An arginine on a strand of the target offers a binder both a positive charge to pair with and a long side chain to lie against. Beside it runs an exposed strand edge, flanked by loops. The target is a prolyl 4-hydroxylase alpha subunit Fe(2+) 2OG dioxygenase domain-containing protein from Pseudomonadota, and the binder is an 86-residue minibinder.

Target sequence: MKEVALDYVWTNPYIVFDEFFEPEEFETVKSGFGDIDRRFNPRRGFLVLKCAFDLSGRCVYNTTRCTEDKLRPINERLATILLNVLGALAPHKLEQARYVDWGFQTTPKSLGQSIHPDIPEKLLSAVVYCKPEENLGTFLFSSQAGGDRFEVPWKPNRALIFSKAEDTWHSYRCNATEQRCALVLNVMSKVDPMEPG

Starting binder: GLTIKEKVEENIEDVRILSAVNKLLKIQAVQKPNGYWIAVIVFRDEEGFTLHHLAKHPYKTEEEAEEAAKEVSEIFGVPYEVIPFD

Modelled complex:
């Protein structure tokens, strides 16, 4: 993975990587997303399928389209990386880490999530853009009412990484005809398998 | 943890803040796959996107979630709906 410098000073430190997954890992990740046009209630706005591993690598639950056996070796490699990034961005949170949560988020055209700072159980979030080739990235804001707005540009296999704070204001939306598929990897203090990212 | 009233008060504050730049459309009580429920506040932004705001704190039952969604709905004069997991 390659670190990318963006010309934007947010409310909190953040890191951007390109080529976050190895090519074969990225193909596995892309297979884990659900399809909104199948058995999903569109009134919900978006679909999240989840898989969680404890720090020993034991799968706690998996509702994704990937088997935990396919995700586990990727999780073992990434858990170390994510804990190192957590140590760099928010070292006081390291002792709280208990799980790595994989949120496979599918969003239909014209829908998204409002400006929010995430829940306190998310110690570190890595948002990885997966498919399609083009969409809107993550919008970062200076306040919940908006303020200064900056888009982390969408690029497949690009990760935006930050540690949740009370003012980590961000949002996203889908502007393509194809569903927006983004993976949210969370270092968690508690299991919350069904909480949308 | 927060009481039901405290959770509703947070949702009311979020509506006030986000309605400054978005149009409030409706409130939802939405069941998560694990059987727990959350309030979801639905907005239209000025660019025409429909944005969902998910409450931070779940409810254990449909009745609690529906009651919470109804209270916010009544305060702001918008409809509410109940969406089970299916």
């Amino acid at each position: 993975m390659k670190e990318v410098a963006l010309d934007y000073v947010w409310t909190n430190p953040y890191i951007v990587f390109d080529e976050f997954f190895e090519p074969e890992e990225f193909e596995t990740v892309k297979s884990g997303f659900g399809d909104i046009d199948r058995r999903f209630n569109p009134r919900r706005g978006f679909l999240v399928l989840k898989c969680a591993f404890d720090l020993s690598g034991r799968c706690v639950y998996n509702t994704t389209r990937c088997t935990e056996d396919k995700l586990r070796p990727i999780n073992e490699r990434l858990a170390t990386i994510l804990l190192n990034v957590l140590g760099a961005l928010a070292p006081h949170k390291l002792e709280q880490a208990r799980y790595v949560d994989w949120g496979f988020q599918t969003t239909p055209k014209s829908l998204g999530q409002s400006i929010h700072p995430d829940i306190p159980e998310k110690l570190l979030s890595a948002v990885v853009y997966c498919k399609p080739e083009e969409n809107l990235g993550t919008f970062l804001f200076s306040s919940q009412a908006g303020g200064d707005r900056f888009e982390v540009p969408w690029k497949p296999n690009r990760a935006l990484i930050f540690s949740k704070a009370e003012d980590t204001w961000h949002s996203y939306r889908c502007n393509a005809t194809e569903q927006r598929c983004a993976l949210v990897l969370n270092v968690m203090s508690k299991v919350d398998p069904m909480e949308p990212g | 943890g927060l009481t039901i009233k405290e959770k509703v008060e947070e949702n009311i504050e979020d509506v006030r803040i986000l309605s400054a730049v978005n149009k409030l459309l409706k409130i939802q009580a939405v069941q998560k796959p694990n059987g727990y429920w959350i309030a979801v506040i639905v907005f239209r932004d000025e660019e025409g996107f429909t944005l969902h705001h998910l409450a931070k704190h779940p409810y254990k039952t449909e009745e609690e979630a529906e009651e919470a969604a109804k209270e916010v709905s009544e305060i702001f004069g918008v409809p509410y709906e109940v969406i089970p997991f299916d």

All structures and binding effects here are computed, not measured. The arginine is target R173, and the binder's third strand pairs with the neighboring edge, target S110 to S114. Each candidate makes one or more swaps in the template, the best design so far, which is initially the starting binder.

Binder E47 forms salt bridges with target R149 and R173, while binder F49 rests against target S110, L136, R173 and N175. Does the E47S, F49L candidate show enhanced predicted affinity over the template?

Result: No, it is greatly diminished. S47 only grazes R173, L49 keeps just S110 and R173, and binder T50 loses its backbone hydrogen bond to S110. Lost charge pairing, the missing ring or both could be responsible.

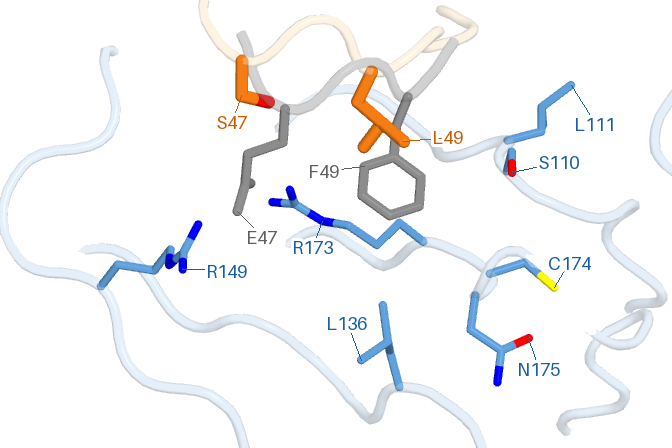
E47S and F49L near target S110, R149 and R173, with old side chains gray, new ones orange and target residues blue. The close-ups each come from a single predicted structure, whose polar contacts are dashed; the discussion ignores those that don't recur across predictions.

On the third strand, binder H52 touches target G45 and pairs its backbone with target G112 and S114. How would binding shift if the binder took on H52L?

Result: It would likely weaken sharply. The binder can no longer be placed reliably on the target. Leucine has the same backbone groups, so histidine's shape or polarity may be what matters.

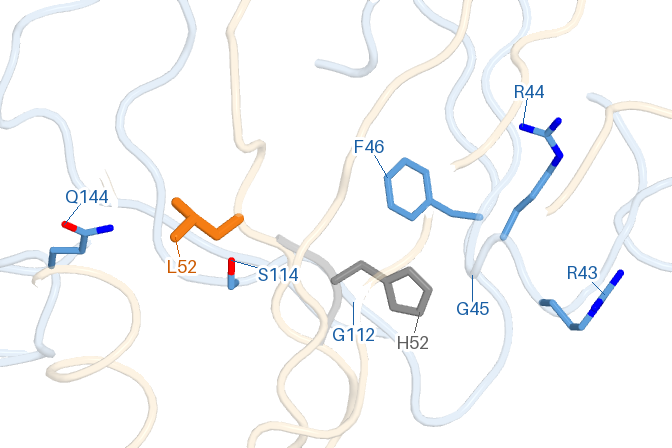
H52L laid onto the earlier design's pose, near target G45, G112 and S114.

The ring of binder F49 spans target S110, L136, R173 and N175. Does F49Q reduce the binder's affinity?

Result: Yes, predicted affinity falls steeply. Q49 touches R173 and hydrogen-bonds to the S110 backbone, but the binder shifts and its T50 loses a backbone bond to S110. A polar contact seems a poor substitute for a broad aromatic face.

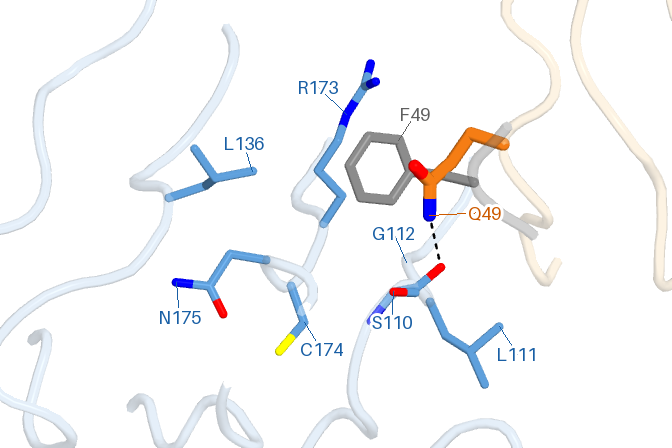
F49Q among target S110, L136, R173 and N175.

In the first helix, binder V21 sits against target A145. Does the V21I candidate show enhanced affinity over the template?

Result: Yes, predicted affinity is enhanced, and V21I enters the template. I21 still meets A145, while binder F49 loses touch with target N175. The extra carbon plausibly fills the space beside the small, nonpolar alanine better.

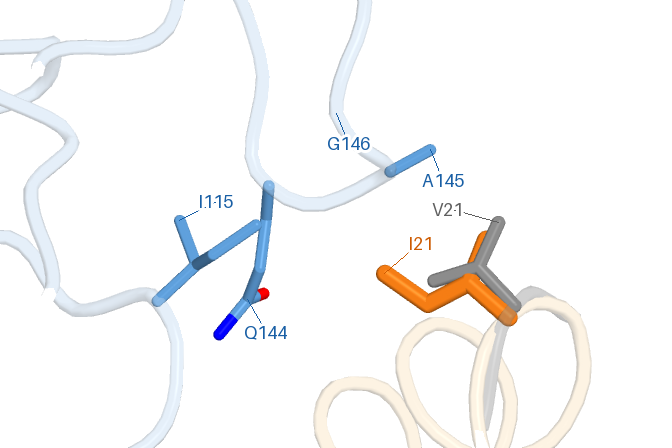
V21I beside target Q144, A145 and G146.

Binder D14 lies against target Q144, and binder G48 brushes target S110 and R173. How would binding shift with D14Y and G48V?

Result: It would likely weaken greatly. No dependable bound arrangement emerges. Valine may not tolerate the backbone shape that glycine allows, or tyrosine may crowd Q144; the two effects cannot be separated.

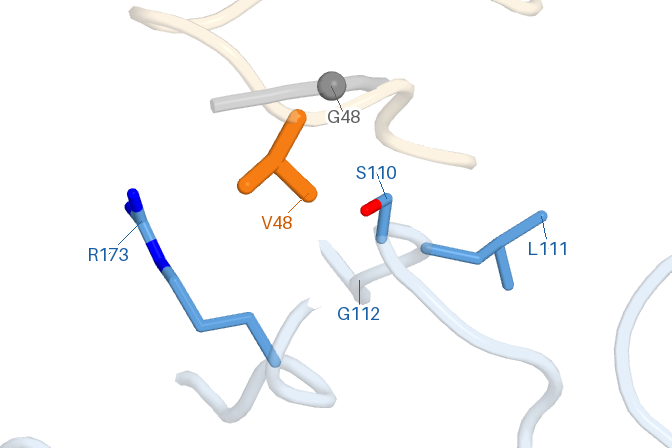
G48V near target S110, L111 and R173.

In the current template's model, the strand pairing is offset by a residue, so binder F49 makes the backbone bonds to target S110 and G112. Binder E81 forms a salt bridge with target R43. Do F49M and E81D reduce affinity?

Result: Yes, computed affinity decreases. M49 touches target S110, R173 and N175, and binder N34 gains contact with target M194, but the shorter D81 has no lasting partner. Losing either the ring or the salt bridge could explain the decline.

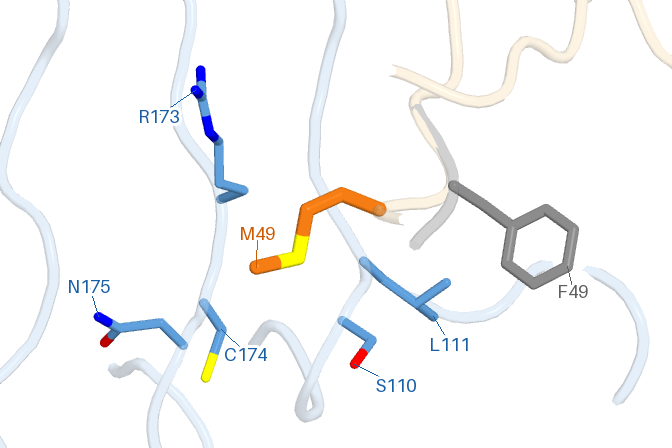
F49M beside target S110, R173 and N175.

From a loop, binder N34 hydrogen-bonds to the backbone of target M194. Does the N34H candidate bind more tightly than the template?

Result: No, predicted affinity is diminished. H34 leans on target E195 and the hydrogen bond is gone. Asparagine's compact amide probably reaches that backbone in a way the ring cannot.

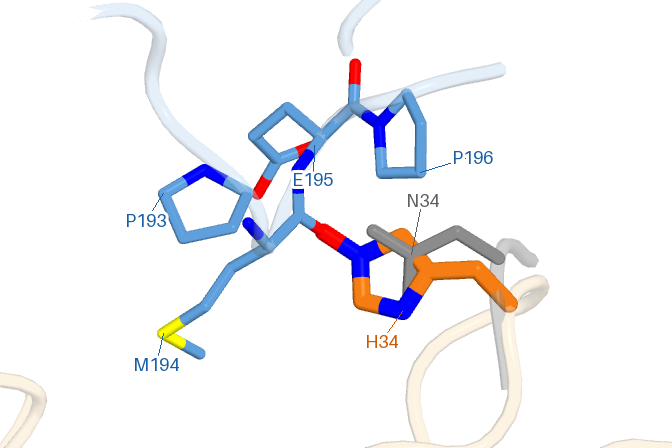
N34H near target M194 and E195.

Binder D14 contacts target Q144, while binder V82 only skims target R43. How would binding shift if the binder took on D14N and V82Y?

Result: It would likely weaken. N14 has no persistent contact, and Y82, despite its size, still only skims R43. Binder F49 regains target N175, but binder F85 leaves target R44. Lost contacts may outweigh the gain, though neither swap is isolated.

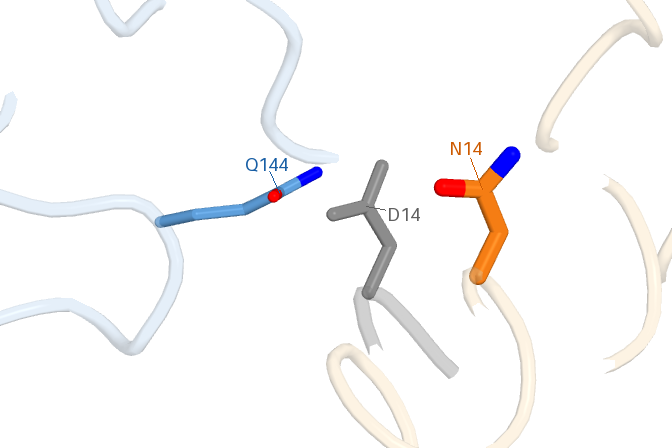
D14N beside target Q144.

Binder I21 rests on target A145, and binder K32 forms a salt bridge with target E195. Do I21R and K32L reduce affinity?

Result: Yes, modelled affinity decreases. R21 hydrogen-bonds to the A145 backbone, and L32 lies against target M194 and P196. Some contacts appear elsewhere, but binder I17 loses A145 and binder F85 loses target R44. The cost may lie in the missing salt bridge or in poorer nonpolar cover of A145.

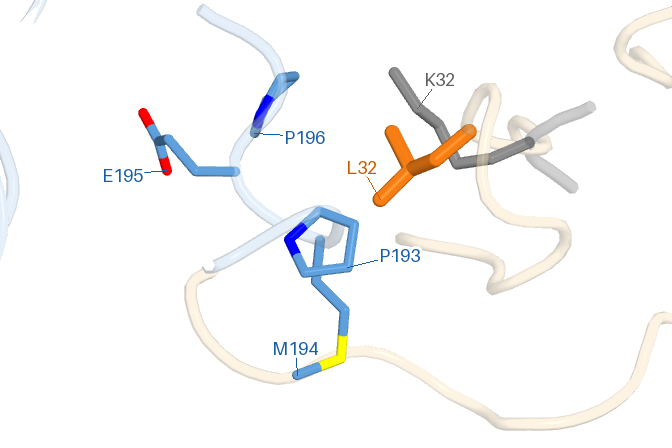
K32L near target M194, E195 and P196.

Binder I17 touches target Q144 and A145, and binder T50 touches target G112. Does the I17N, T50V candidate show enhanced affinity?

Result: No, predicted affinity is comparable, and the template stays. N17 hydrogen-bonds to Q144, while V50 meets target L111 and pairs its backbone with target S110 and G112. Binder L18 and A20 gain target I115 and A145, respectively. Valine shares threonine's branched, strand-friendly shape, which may explain its tolerance, although opposing effects could also cancel.

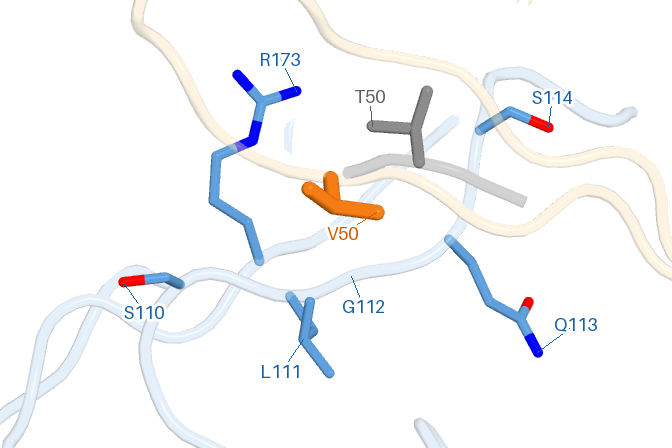
T50V along target S110, L111 and G112.

In the present template, binder H52 both touches and hydrogen-bonds to target S114. How would binding shift with H52L on this background?

Result: It would likely weaken drastically. Again the binder finds no trustworthy placement. Leucine's side chain cannot hydrogen-bond, and its failure on both backgrounds suggests that a polar ring suits this position.

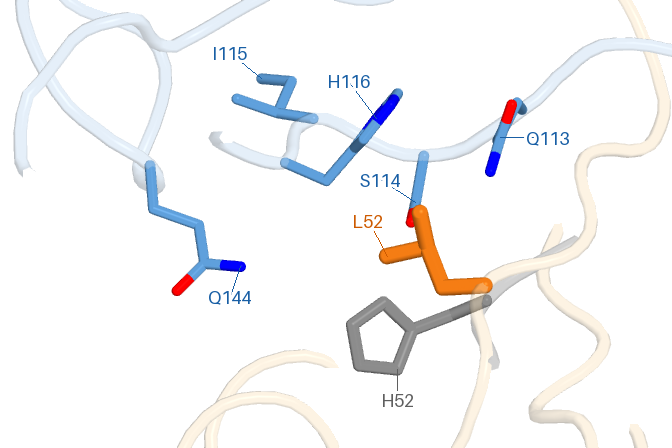
H52L overlaid on the earlier design's pose, near target Q113, S114 and I115.

Binder Y36 has no regular target partner, whereas binder H52 engages target S114. Do Y36R and H52L together reduce affinity?

Result: Yes, predicted affinity drops severely. The complex is too uncertain to assign contacts. H52L alone suffices for such a loss, so all that can be said of Y36R is that it brings no rescue.

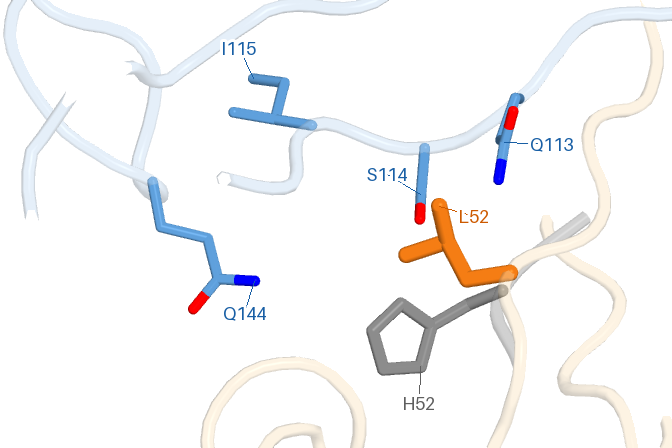
H52L superimposed on the earlier design's pose, beside target S114 and Q144.

Binder L51 contacts target F46 and L111 and makes backbone bonds with target G112 and S114. Does the L51V candidate show enhanced affinity over the template?

Result: No, computed affinity is much diminished. V51 touches target Q113 and S114 without those bonds, and binder I17 and F85 lose target A145 and R44, respectively. Valine generally favors strands, but leucine's longer reach may be needed to seat this one.

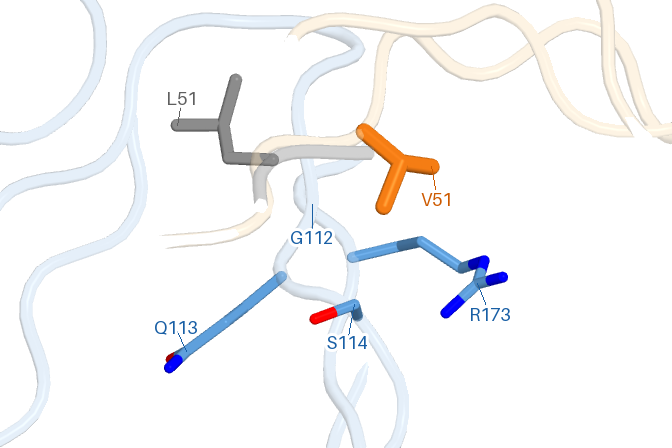
L51V near target Q113 and S114, with the old binder laid onto the new pose.

The backbone of binder F49 pairs with target S110 and G112. How would binding shift if the binder took on F49I?

Result: It would likely weaken greatly. I49 touches only target L111 and lacks the backbone bonds. Hydrophobicity alone appears insufficient: every replacement so far is consistent with a preference for phenylalanine's flat ring.

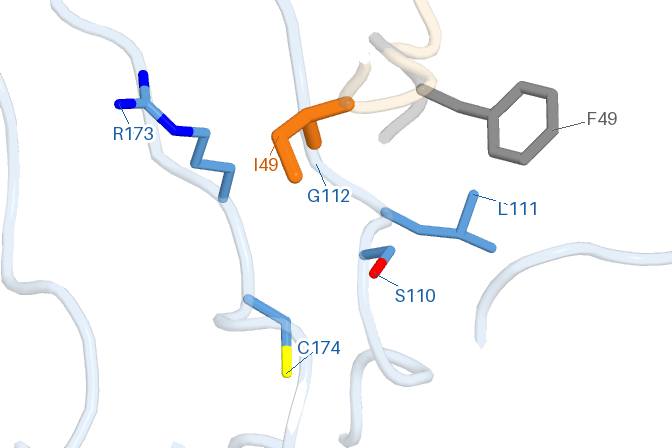
F49I near target S110, L111 and G112, with the old binder laid onto the new pose.

In the loop before the third strand, binder E46 makes no sustained target contact, and binder E47 lies against target R173. Do E46K and E47D reduce affinity?

Result: No, predicted affinity increases, and both swaps join the template. Neither new residue holds a contact with the target, though binder F49 regains target N175. The contacts do not clearly explain the gain; a change in the loop's shape or charge may help settle the strand.

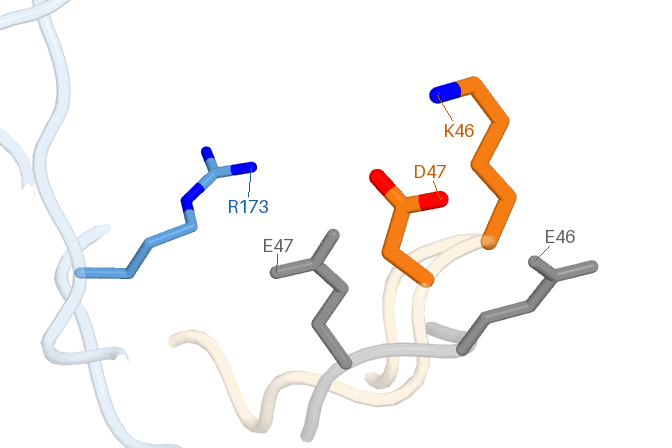
E46K and E47D near target R173.

Along the first helix, binder D14 meets target Q144 and binder I21 meets target A145. Does the D14S, I21N candidate show enhanced affinity?

Result: No, affinity is predicted to diminish. S14 loses Q144, N21 hydrogen-bonds to the A145 backbone, and binder K46 comes near the like charge of target R149. As with arginine at 21, a polar bond may not repay lost nonpolar contact, but both cases include a second swap.

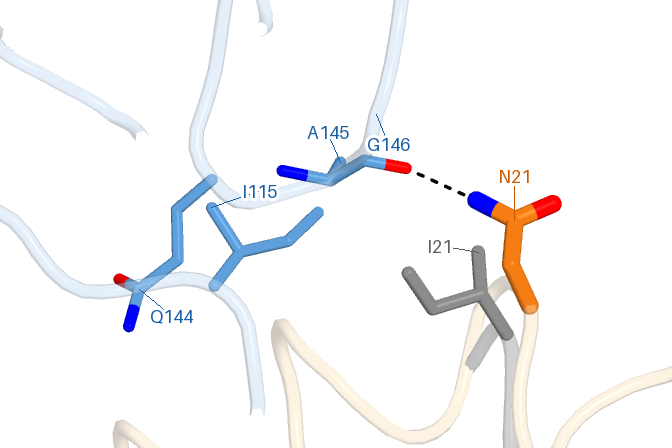
I21N beside target Q144, A145 and G146.

Further along the third strand, binder L54 nestles against target F46. How would binding shift with L54N?

Result: It would likely weaken. N54 only brushes target Q113. Binder H52 picks up target F46, but binder K32 loses its salt bridge to target E195. A small amide probably covers the aromatic ring less well than leucine does.

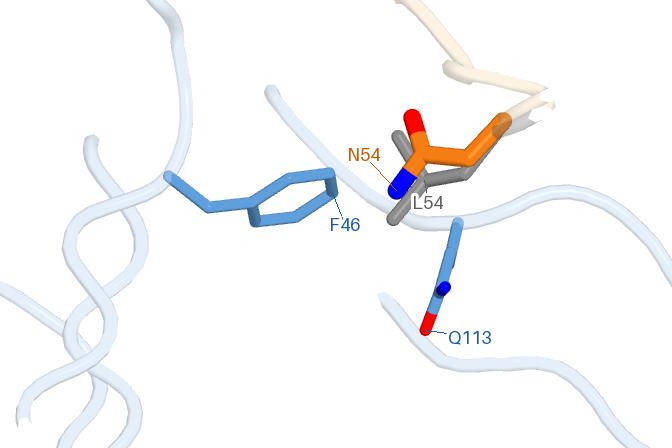
L54N near target F46 and Q113.

The best design overall carries V21I, E46K and E47D. It is predicted to bind better than the starting binder, and its interface is modelled with confidence.

Final binder: GLTIKEKVEENIEDVRILSAINKLLKIQAVQKPNGYWIAVIVFRDKDGFTLHHLAKHPYKTEEEAEEAAKEVSEIFGVPYEVIPFD

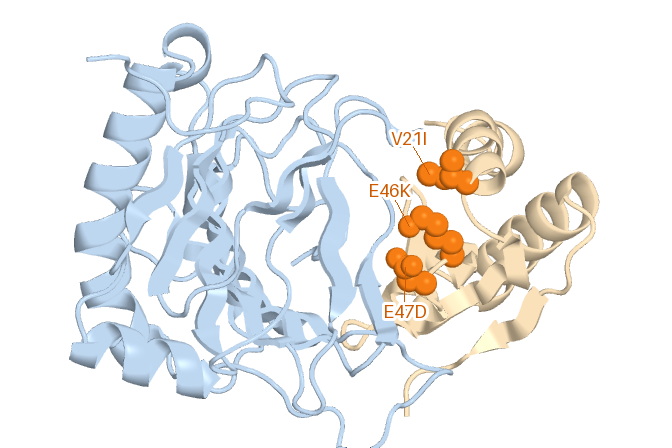
The whole final complex, with the target pale blue, the binder pale orange and the side chains changed by V21I, E46K and E47D as orange spheres.

The predictions favor a binder that lays a strand along target S110 to S114, held in the final model by the backbones of binder T50 and H52. That strand does best with phenylalanine at 49 against target R173, leucine at 51, histidine at 52 and leucine at 54 against target F46. Position 50 accepts valine, at least alongside I17N.

Around the strand, the predictions favor nonpolar isoleucine at binder 21 against target A145, and asparagine at binder 34 for the backbone of target M194. Paired swaps give less certain support for keeping binder D14, G48, K32 and E81, the last two able to pair with target E195 and R43. Binder K46 and D47 are favored together, without lasting contacts of their own.

The swaps to avoid most are those that remove the ring at binder 49, shorten 51 to valine or put leucine at 52. Trading a nonpolar contact for a new hydrogen bond brings no predicted gain in any of these candidates.